The target was a DUF427 domain-containing protein from Enterobacterales.

Target sequence: MSDLVSASGKPVKIPGPDHPITLTRYPARVVVRAAGQTLADSRNVLILQEATYPPVFYFPREDVNRALLQKNEHVSYCPYKGDCSYFSLVLNGEQEANVAWSYEMPYNAVVAIKDHLAFYPDKVTEIRTEA

Starting nanobody, numbered sequentially along its chain: EVQLVESGGGVVQPGGSLRLSCAASGFTSSIWGDYWYRQAAGIERELIAAIRADGTTRYVDSVKGRFTISRDNSENTMYLQMNSLRAEDTGLYYCARYSLVSYSGSSSGGLVYSWGQGTLVTVSS

Modelled complex:
């Protein structure tokens, strides 16, 4: 495989048979709760399936209670998806770091997750599905 | 509610084989995937193998061709057959299950990511 790089010199990879990524619409309502609050409530959730990793729900930004979230300085990079931003849960002077993430400028293979957030299951109270 | 118990770890010489088992108990309405992770000392836990509900398997490159994940749904047990073991395979091996667990009497459910306690594999002469 040829080495692809971004404009900033970071390695870039294209999904394929050795590292598949699929995105599909999840056909049910999904609700995320934390700290006694509803962080997200959507019927337009995408489910991302990547290689060996467990599936991830991505919530449209408009379905997330962003008043409870604050973007922090933590960043990471995925060669398949791009630069990743992280958000803390903030309520009543208390906060939990890095409960959610977003790929704000996703690479073309995953462009559908632009303007979506995902949540760590172990940092929220519940991710619940309803038919 | 889902409980996972690993077994089968031990001490083995390089080039040897081990078979790890992961027995699951508790009710699950839908299994999305079963996974094996390993953790060497001082290193973050690494996902190494996955088997999905439809039986599709995937592996990281470092174990492809040497390790095989499988599942016996009638025994609610998954396995990791490890062949051609190397010193760098030494570590704690964890099984995990990602599932949708129905609430009683409801069409709703909660996503649960369940872990076992780990079983130690040591590869040394």
């Amino acid at each position: 495989m040829s080495d692809l790089v971004s404009a900033s010199g970071k390695p870039v990879k294209i999904p394929g048979p050795d590292h598949p990524i699929t995105l599909t619409r999840y056909p049910a309502r999904v609700v995320v709760r934390a700290a006694g609050q509803t962080l997200a409530d959507s019927r337009n959730v995408l489910i991302l399936q990547e290689a060996t990793y467990p599936p991830v729900f991505y919530f449209p930004r408009e379905d997330v209670n962003r008043a409870l979230l604050q973007k922090n300085e933590h960043v990471s990079y995925c060669p398949y998806k791009g630069d990743c931003s992280y958000f803390s849960l903030v309520l009543n002077g208390e906060q939990e770091a890095n409960v959610a993430w977003s790929y704000e400028m996703p690479y073309n293979a995953v462009v559908a997750i632009k303007d979506h957030l995902a949540f760590y299951p172990d940092k929220v109270t519940e991710i619940r599905t309803e038919a | 509610e889902v409980q996972l118990v690993e077994s089968g770890g031990g001490v083995v010489q390089p080039g040897g084989s081990l078979r790890l088992s992961c027995a699951a108990s508790g009710f699950t309405s839908s299994i999305w995937g079963d996974y094996w992770y390993r953790q060497a000392a001082g290193i973050e836990r690494e996902l190494i193998a996955a088997i999905r509900a439809d039986g599709t398997t995937r592996y990281v490159d470092s174990v492809k061709g040497r390790f095989t994940i499988s599942r016996d749904n009638s025994e609610n047990t998954m396995y990791l057959q490890m062949n051609s073991l190397r010193a760098e395979d030494t570590g704690l091996y964890y099984c995990a299950r990602y599932s949708l667990v129905s609430y009683s009497g409801s069409s709703s459910g909660g996503l649960v990511y369940s872990w076992g306690q780990g079983t130690l594999v040591t590869v040394s002469s």

All structures and outcomes below were computed predictions, not measurements.

## Mutant 1: Arg52Leu

With Arg52Leu in place, the target was predicted to be engaged less well than by the starting design. In the binder's CDR2, Arg52 had rested against target Gln49 and hydrogen-bonded to the backbone of target Ala51. A leucine side chain cannot donate that bond, which may explain why the mutant had no reliable placement on the target. Arg52 was kept.

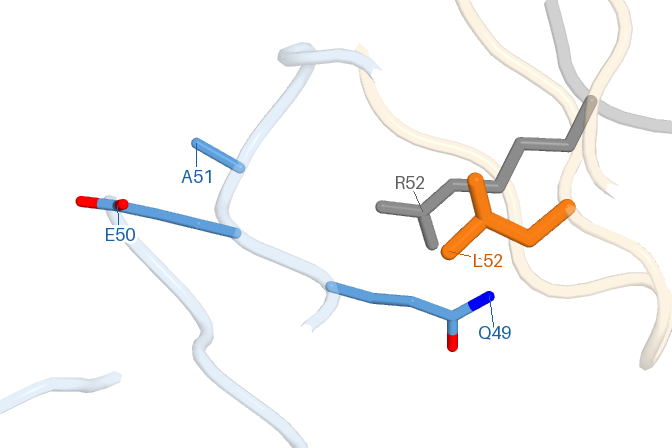
Arg52Leu is shown beside target Gln49, Glu50 and Ala51, with the old side chain gray, the new one orange and target residues blue. In every panel, a dashed line is a polar contact in that particular model; the text goes by what most predictions agree on, which may be fewer bonds.

## Mutant 2: Tyr103Glu and Ser108Val

In the Tyr103Glu and Ser108Val mutant, predicted recognition of the target was poorer than in the starting design. In CDR3, Tyr103 had hydrogen-bonded to target Glu126, and Ser108 had touched target Glu130. The new glutamate may have been repelled by target Glu126, but the mutant's position was uncertain and the effects of the swaps could not be separated. Neither was retained.

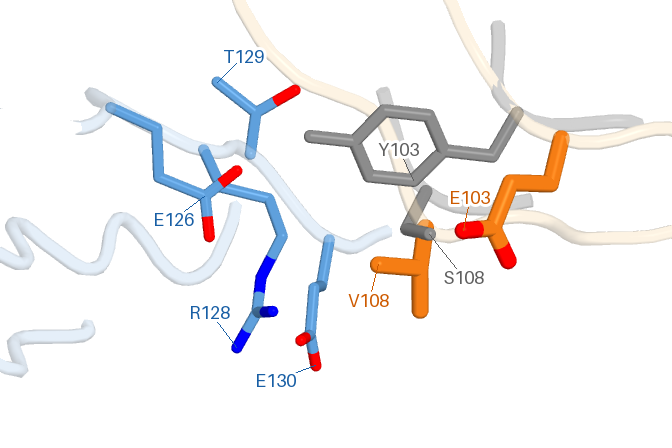
Tyr103Glu and Ser108Val are shown with target Glu126, Arg128, Thr129 and Glu130.

## Mutant 3: Gly110Arg

With Gly110Arg installed, the nanobody was expected to be a far superior binder, and it became the best design so far. Gly110 in CDR3 had only grazed target Ile127 and Arg128, whereas arginine lay against target Glu126. Binder Arg52 also gained a hydrogen bond to the backbone of target Tyr53. A long, positive side chain probably suited position 110 because it added contact surface beside an acidic residue on the target's strand.

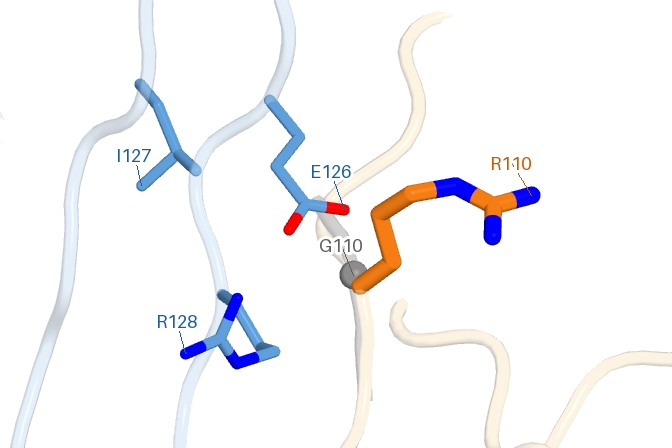
Gly110Arg is shown with target Glu126, Ile127 and Arg128.

## Mutant 4: Arg52Thr and Tyr98Trp

For Arg52Thr with Tyr98Trp, computed binding was far weaker than that of the best design so far, and both swaps were dropped. Binder Arg52 had hydrogen-bonded to the target backbone at Ala51 and Tyr53, while Tyr98 in CDR3 had leaned on target Pro55. No dependable arrangement emerged for the mutant. Threonine may have been too short to reach the backbone, tryptophan may have fitted poorly beside the proline, or both.

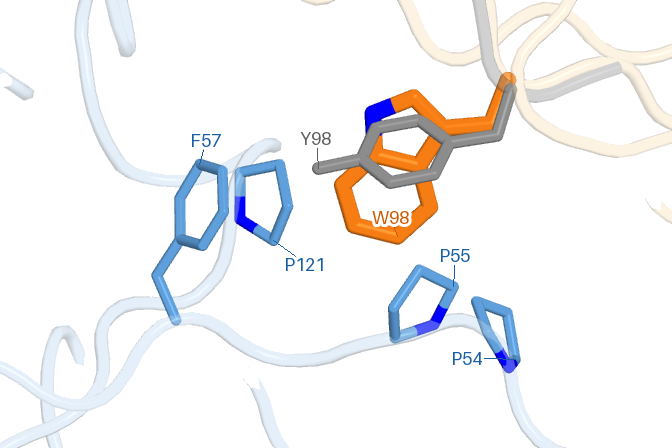
Tyr98Trp is shown with target Pro54, Pro55, Phe57 and Pro121.

## Mutant 5: Trp32Leu and Tyr113Val

According to the prediction, Trp32Leu with Tyr113Val likely enhanced binding, and both swaps joined Arg110 in the best design so far. In CDR1, Trp32 had covered target Tyr26, Ile47, Pro55 and Phe57, of which leucine kept only Pro55. In CDR3, Tyr113 had touched target Pro54, whereas valine met target Pro121.

Elsewhere, binder Leu111 traded target Phe57 for Pro121, binder Tyr98 left target Pro55, and the backbone of binder Gly109 gained a further hydrogen bond to target Thr129. The smaller side chains may have let CDR3 settle more favorably, although neither swap could be credited alone.

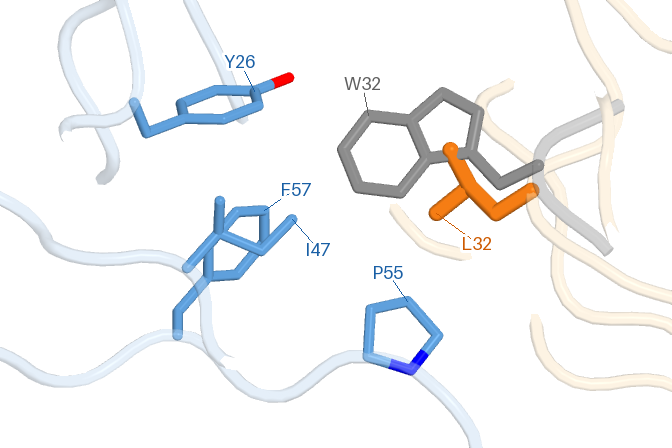
Trp32Leu is shown with target Tyr26, Ile47, Pro55 and Phe57.

## Mutant 6: Gly109Tyr and Leu111Val

With Gly109Tyr and Leu111Val in place, modelled engagement was far worse than for the best design so far, and the pair was discarded. Both CDR3 positions kept their backbone pairing, 109 with target Thr129 and 111 with target Ile127, but the additional bond to Thr129 disappeared. Valine still touched target Ile127 and exchanged target Pro121 for Phe57.

Binder Leu32 and Arg110 lost their respective contacts with target Pro55 and Glu126, while binder Trp115 gained a hydrogen bond to target Asp122. Backbone pairing alone was apparently insufficient to preserve the surrounding fit.

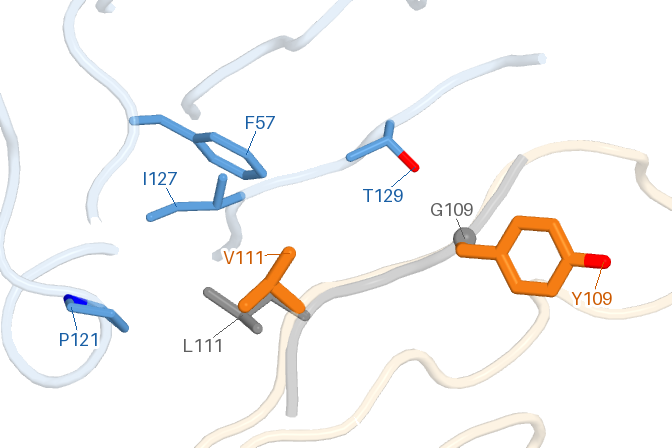
Gly109Tyr and Leu111Val are shown with target Phe57, Pro121, Ile127 and Thr129.

## Mutant 7: Val113Asp

In the Val113Asp mutant, predicted recognition was far poorer than in the best design so far. Binder Val113 had sat against target Pro121, and with aspartate the nanobody could not be placed with confidence. Burying a carboxylate against a nonpolar proline ring strips away water without supplying a polar partner, a likely reason for the loss. Valine stayed.

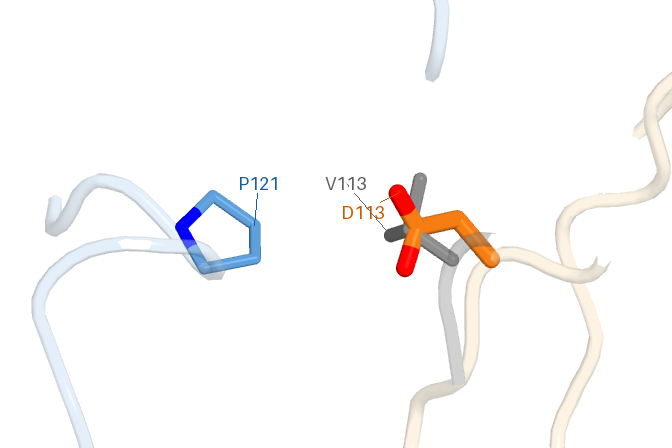
Val113Asp is shown with target Pro121.

## Mutant 8: Tyr103His and Leu111Ser

With Tyr103His and Leu111Ser installed, the nanobody was expected to bind far less well than the best design so far, so neither swap was kept. Binder Tyr103 had no consistent target contact at this stage, whereas binder Leu111 had nestled against target Pro121 and Ile127 and paired with the latter's backbone. The mutant's binding geometry was unresolved. Losing leucine's hydrophobic surface seemed the likelier cause, though that swap was not tested alone.

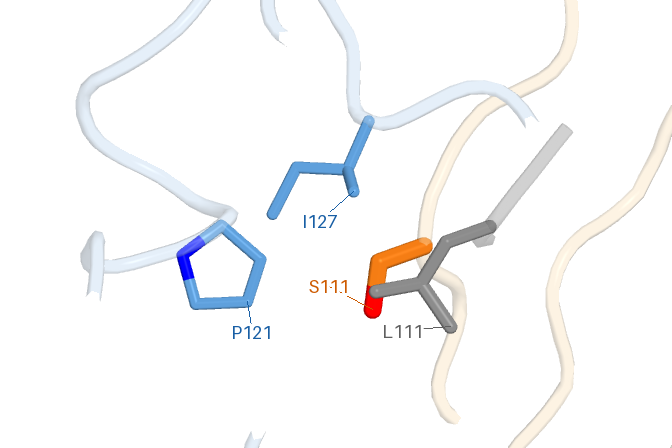
Leu111Ser is shown with target Pro121 and Ile127.

## Mutant 9: Arg52Tyr and Gly109Leu

For Arg52Tyr with Gly109Leu, computed binding was far weaker than that of the best design so far, which remained unchanged. Like arginine, binder Tyr52 hydrogen-bonded to the target backbone at Ala51, and it added a bond at Thr52. Binder Leu109 reached target Ala131 and stayed paired with target Thr129, but lacked glycine's additional bond there.

Meanwhile, binder Leu32, Ser108 and Arg110 lost contact with target Pro55, Glu130 and Glu126, respectively. These losses may have outweighed the gains, which included a hydrogen bond from binder Tyr103 to target Glu126.

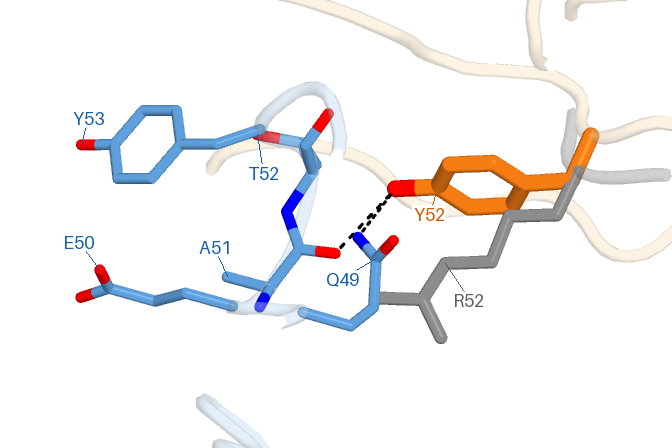
Arg52Tyr is shown with the target segment from Gln49 to Tyr53.

## Mutant 10: Arg52Tyr and Tyr98Leu

The prediction indicated that Arg52Tyr with Tyr98Leu likely diminished binding greatly relative to the best design so far, and both were set aside. Binder Arg52 had bonded to the backbone of target Ala51, and binder Tyr98 had lain against target Pro54. No trustworthy complex was obtained. Aromatic rings stack well on proline, so leucine may have been a poor substitute, but the swap at position 52 could also have been responsible.

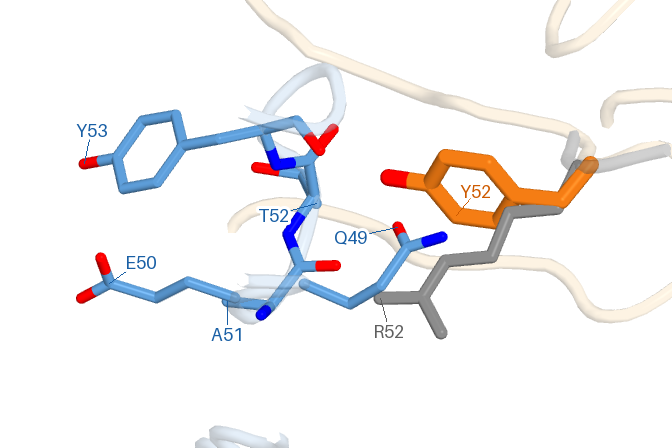
Arg52Tyr is shown with target Gln49 to Tyr53, with the mutant laid onto the earlier design's pose.

## Mutant 11: Leu32Lys and Tyr35Leu

With Leu32Lys and Tyr35Leu in place, the target was predicted to be engaged far worse than by the best design so far. In CDR1, Leu32 and Tyr35 had covered target Pro55 and Pro54, respectively. The mutant's contacts were uncertain, but adding a charge and removing an aromatic ring could each have spoiled the match to this nonpolar patch. Neither swap was carried forward.

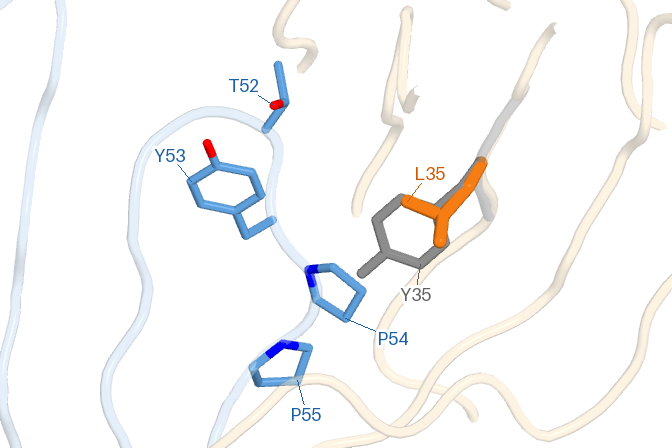
Tyr35Leu is shown with target Thr52 to Pro55, with the mutant superimposed on the earlier design's pose.

## Mutant 12: Tyr35Leu and Tyr98Gln

In the Tyr35Leu and Tyr98Gln mutant, modelled recognition was far poorer than in the best design so far. The two binder tyrosines had converged on target Pro54 from CDR1 and CDR3, and without them no convincing placement was found. This suggested that the proline favored aromatic neighbors, without showing which ring mattered more. Both tyrosines were retained.

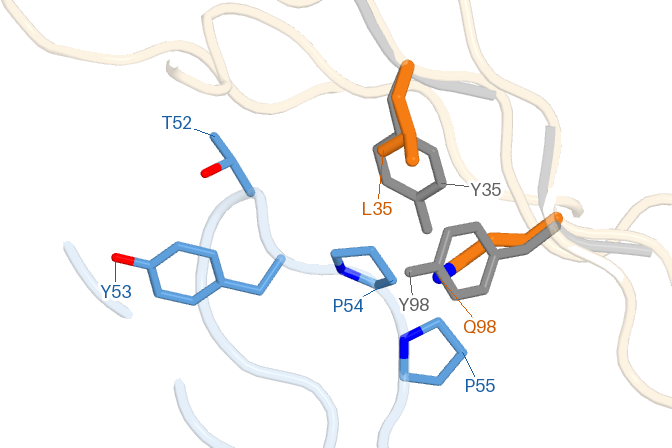
Tyr35Leu and Tyr98Gln are shown with target Thr52 to Pro55, with the mutant overlaid on the earlier design's pose.

## Mutant 13: Tyr103Asp and Gly109Arg

With Tyr103Asp and Gly109Arg installed, the nanobody was expected to be a superior binder, and it became the best design so far. Binder Tyr103 had lacked a stable partner, but aspartate formed a salt bridge with target Arg128. Binder Arg109 preserved the backbone pairing with target Thr129, though not glycine's additional bond.

Binder Arg52 regained contact with target Gln49, and binder Arg110 moved from target Glu126 onto Arg128, bringing like charges close together. The salt bridge plausibly helped and may have offset that repulsion, but the contribution of each swap remained unknown.

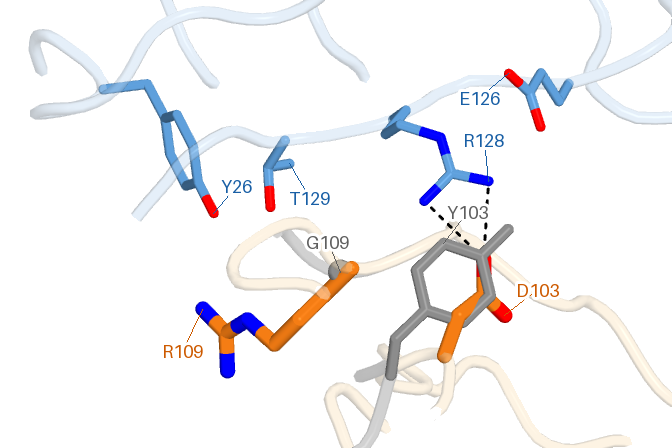
Tyr103Asp and Gly109Arg are shown with target Tyr26, Glu126, Arg128 and Thr129.

## Mutant 14: Leu100Tyr

For Leu100Tyr, computed binding was weaker than that of the best design so far, so leucine stayed. Leu100 in CDR3 had merely brushed target Tyr26 and Thr129, whereas tyrosine pressed against Thr129. Binder Trp115 gained a hydrogen bond to target Asp122, while binder Arg52 lost contact with target Gln49. These mixed changes did not clearly explain the decline.

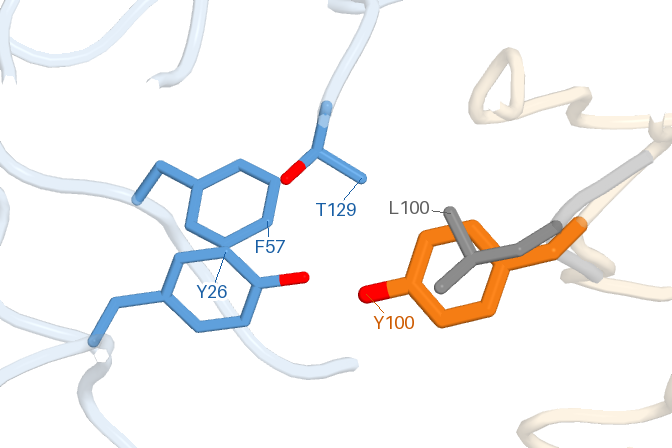
Leu100Tyr is shown with target Tyr26, Phe57 and Thr129.

## Mutant 15: Arg52Tyr and Arg109Leu

By the prediction, Arg52Tyr with Arg109Leu likely left binding far below that of the best design so far, and the pair was rejected. Binder Tyr52 hydrogen-bonded to the target backbone at Ala51 and Thr52 but lacked arginine's contact with target Gln49. Binder Leu109 remained paired with target Thr129 and touched target Ala131, while binder Ser108 stopped packing against target Arg128.

Every mutant containing Tyr52 had fared much worse, which cast suspicion on that swap, although it always came with another.

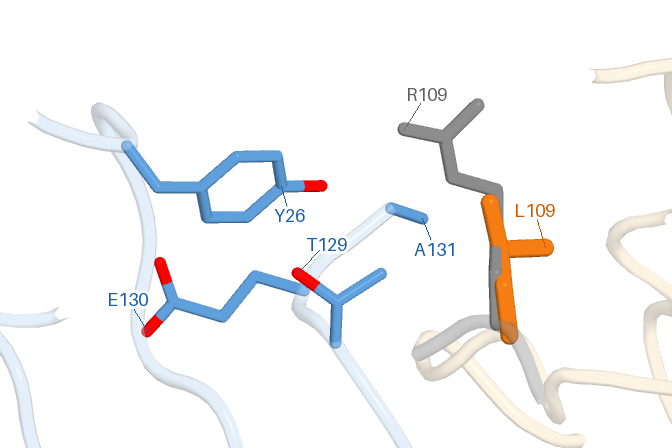
Arg109Leu is shown with target Tyr26, Thr129, Glu130 and Ala131.

## Mutant 16: Arg109Glu and Arg110Lys

With Arg109Glu and Arg110Lys in place, the target was predicted to be engaged about as well as by the best design so far, which was kept. Binder position 109 held its backbone bond to target Thr129 despite the charge reversal, consistent with a role played mainly by its main chain. Binder Lys110 lay against target Glu126, whereas arginine had lain against target Arg128, and binder Ser108 also lost its packing on Arg128. Relief of the like-charge approach may have balanced the lost contact.

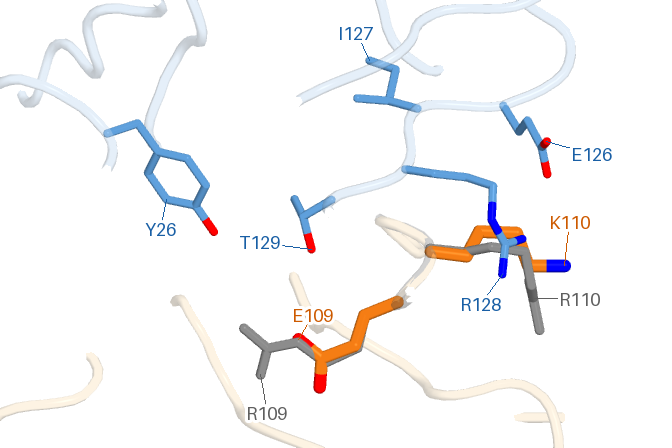
Arg109Glu and Arg110Lys are shown with target Tyr26 and Glu126 to Thr129.

## The best design and the target's preferences

Mutant 13 was the best overall, with predicted binding far better than that of the starting design and a confidently modelled interface. It carried Trp32Leu, Tyr103Asp, Gly109Arg, Gly110Arg and Tyr113Val.

Final sequence: EVQLVESGGGVVQPGGSLRLSCAASGFTSSILGDYWYRQAAGIERELIAAIRADGTTRYVDSVKGRFTISRDNSENTMYLQMNSLRAEDTGLYYCARYSLVSDSGSSSRRLVVSWGQGTLVTVSS

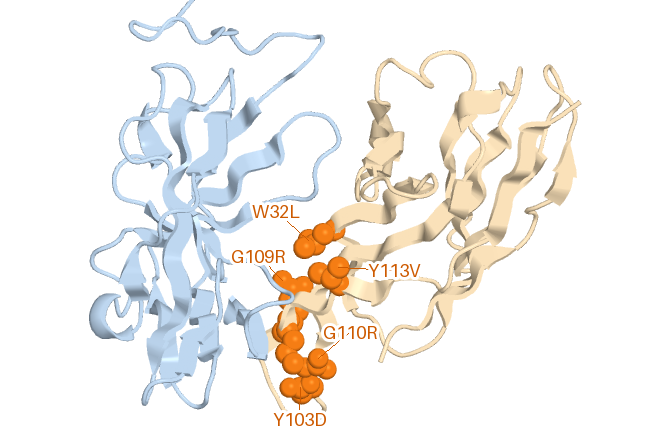
The whole final complex is shown with the target pale blue, the binder pale orange and the side chains that differ from the start as orange spheres.

Along the target strand from Glu126 to Glu130, the predictions favored CDR3 backbone pairing through binder positions 109 and 111, supported by charged side chains. Arginine at binder position 110 was the only swap to give a gain on its own, and lysine was tolerated there alongside Glu109. Binder Asp103, introduced together with Arg109, supplied an acidic partner for target Arg128. Beside target Pro121, the preference was for the aliphatic side chains of binder Leu111 and Val113.

Around the target loop from Ala51 to Pro55, the predictions favored binder Arg52 as a long hydrogen-bond donor to the backbone, binder Tyr35 and Tyr98 against target Pro54, and binder Leu32 against target Pro55. Binder Leu47, Ala50 and Arg58 also contacted target Thr52, but were never varied.

The clearest binder swaps to avoid, each predicted to weaken binding by itself, were Val113Asp, Arg52Leu and Leu100Tyr. Paired swaps argued more tentatively against threonine or tyrosine at 52, loss of the aromatic rings at 35 and 98, lysine at 32, leucine or tyrosine at 109, and a smaller side chain at 111.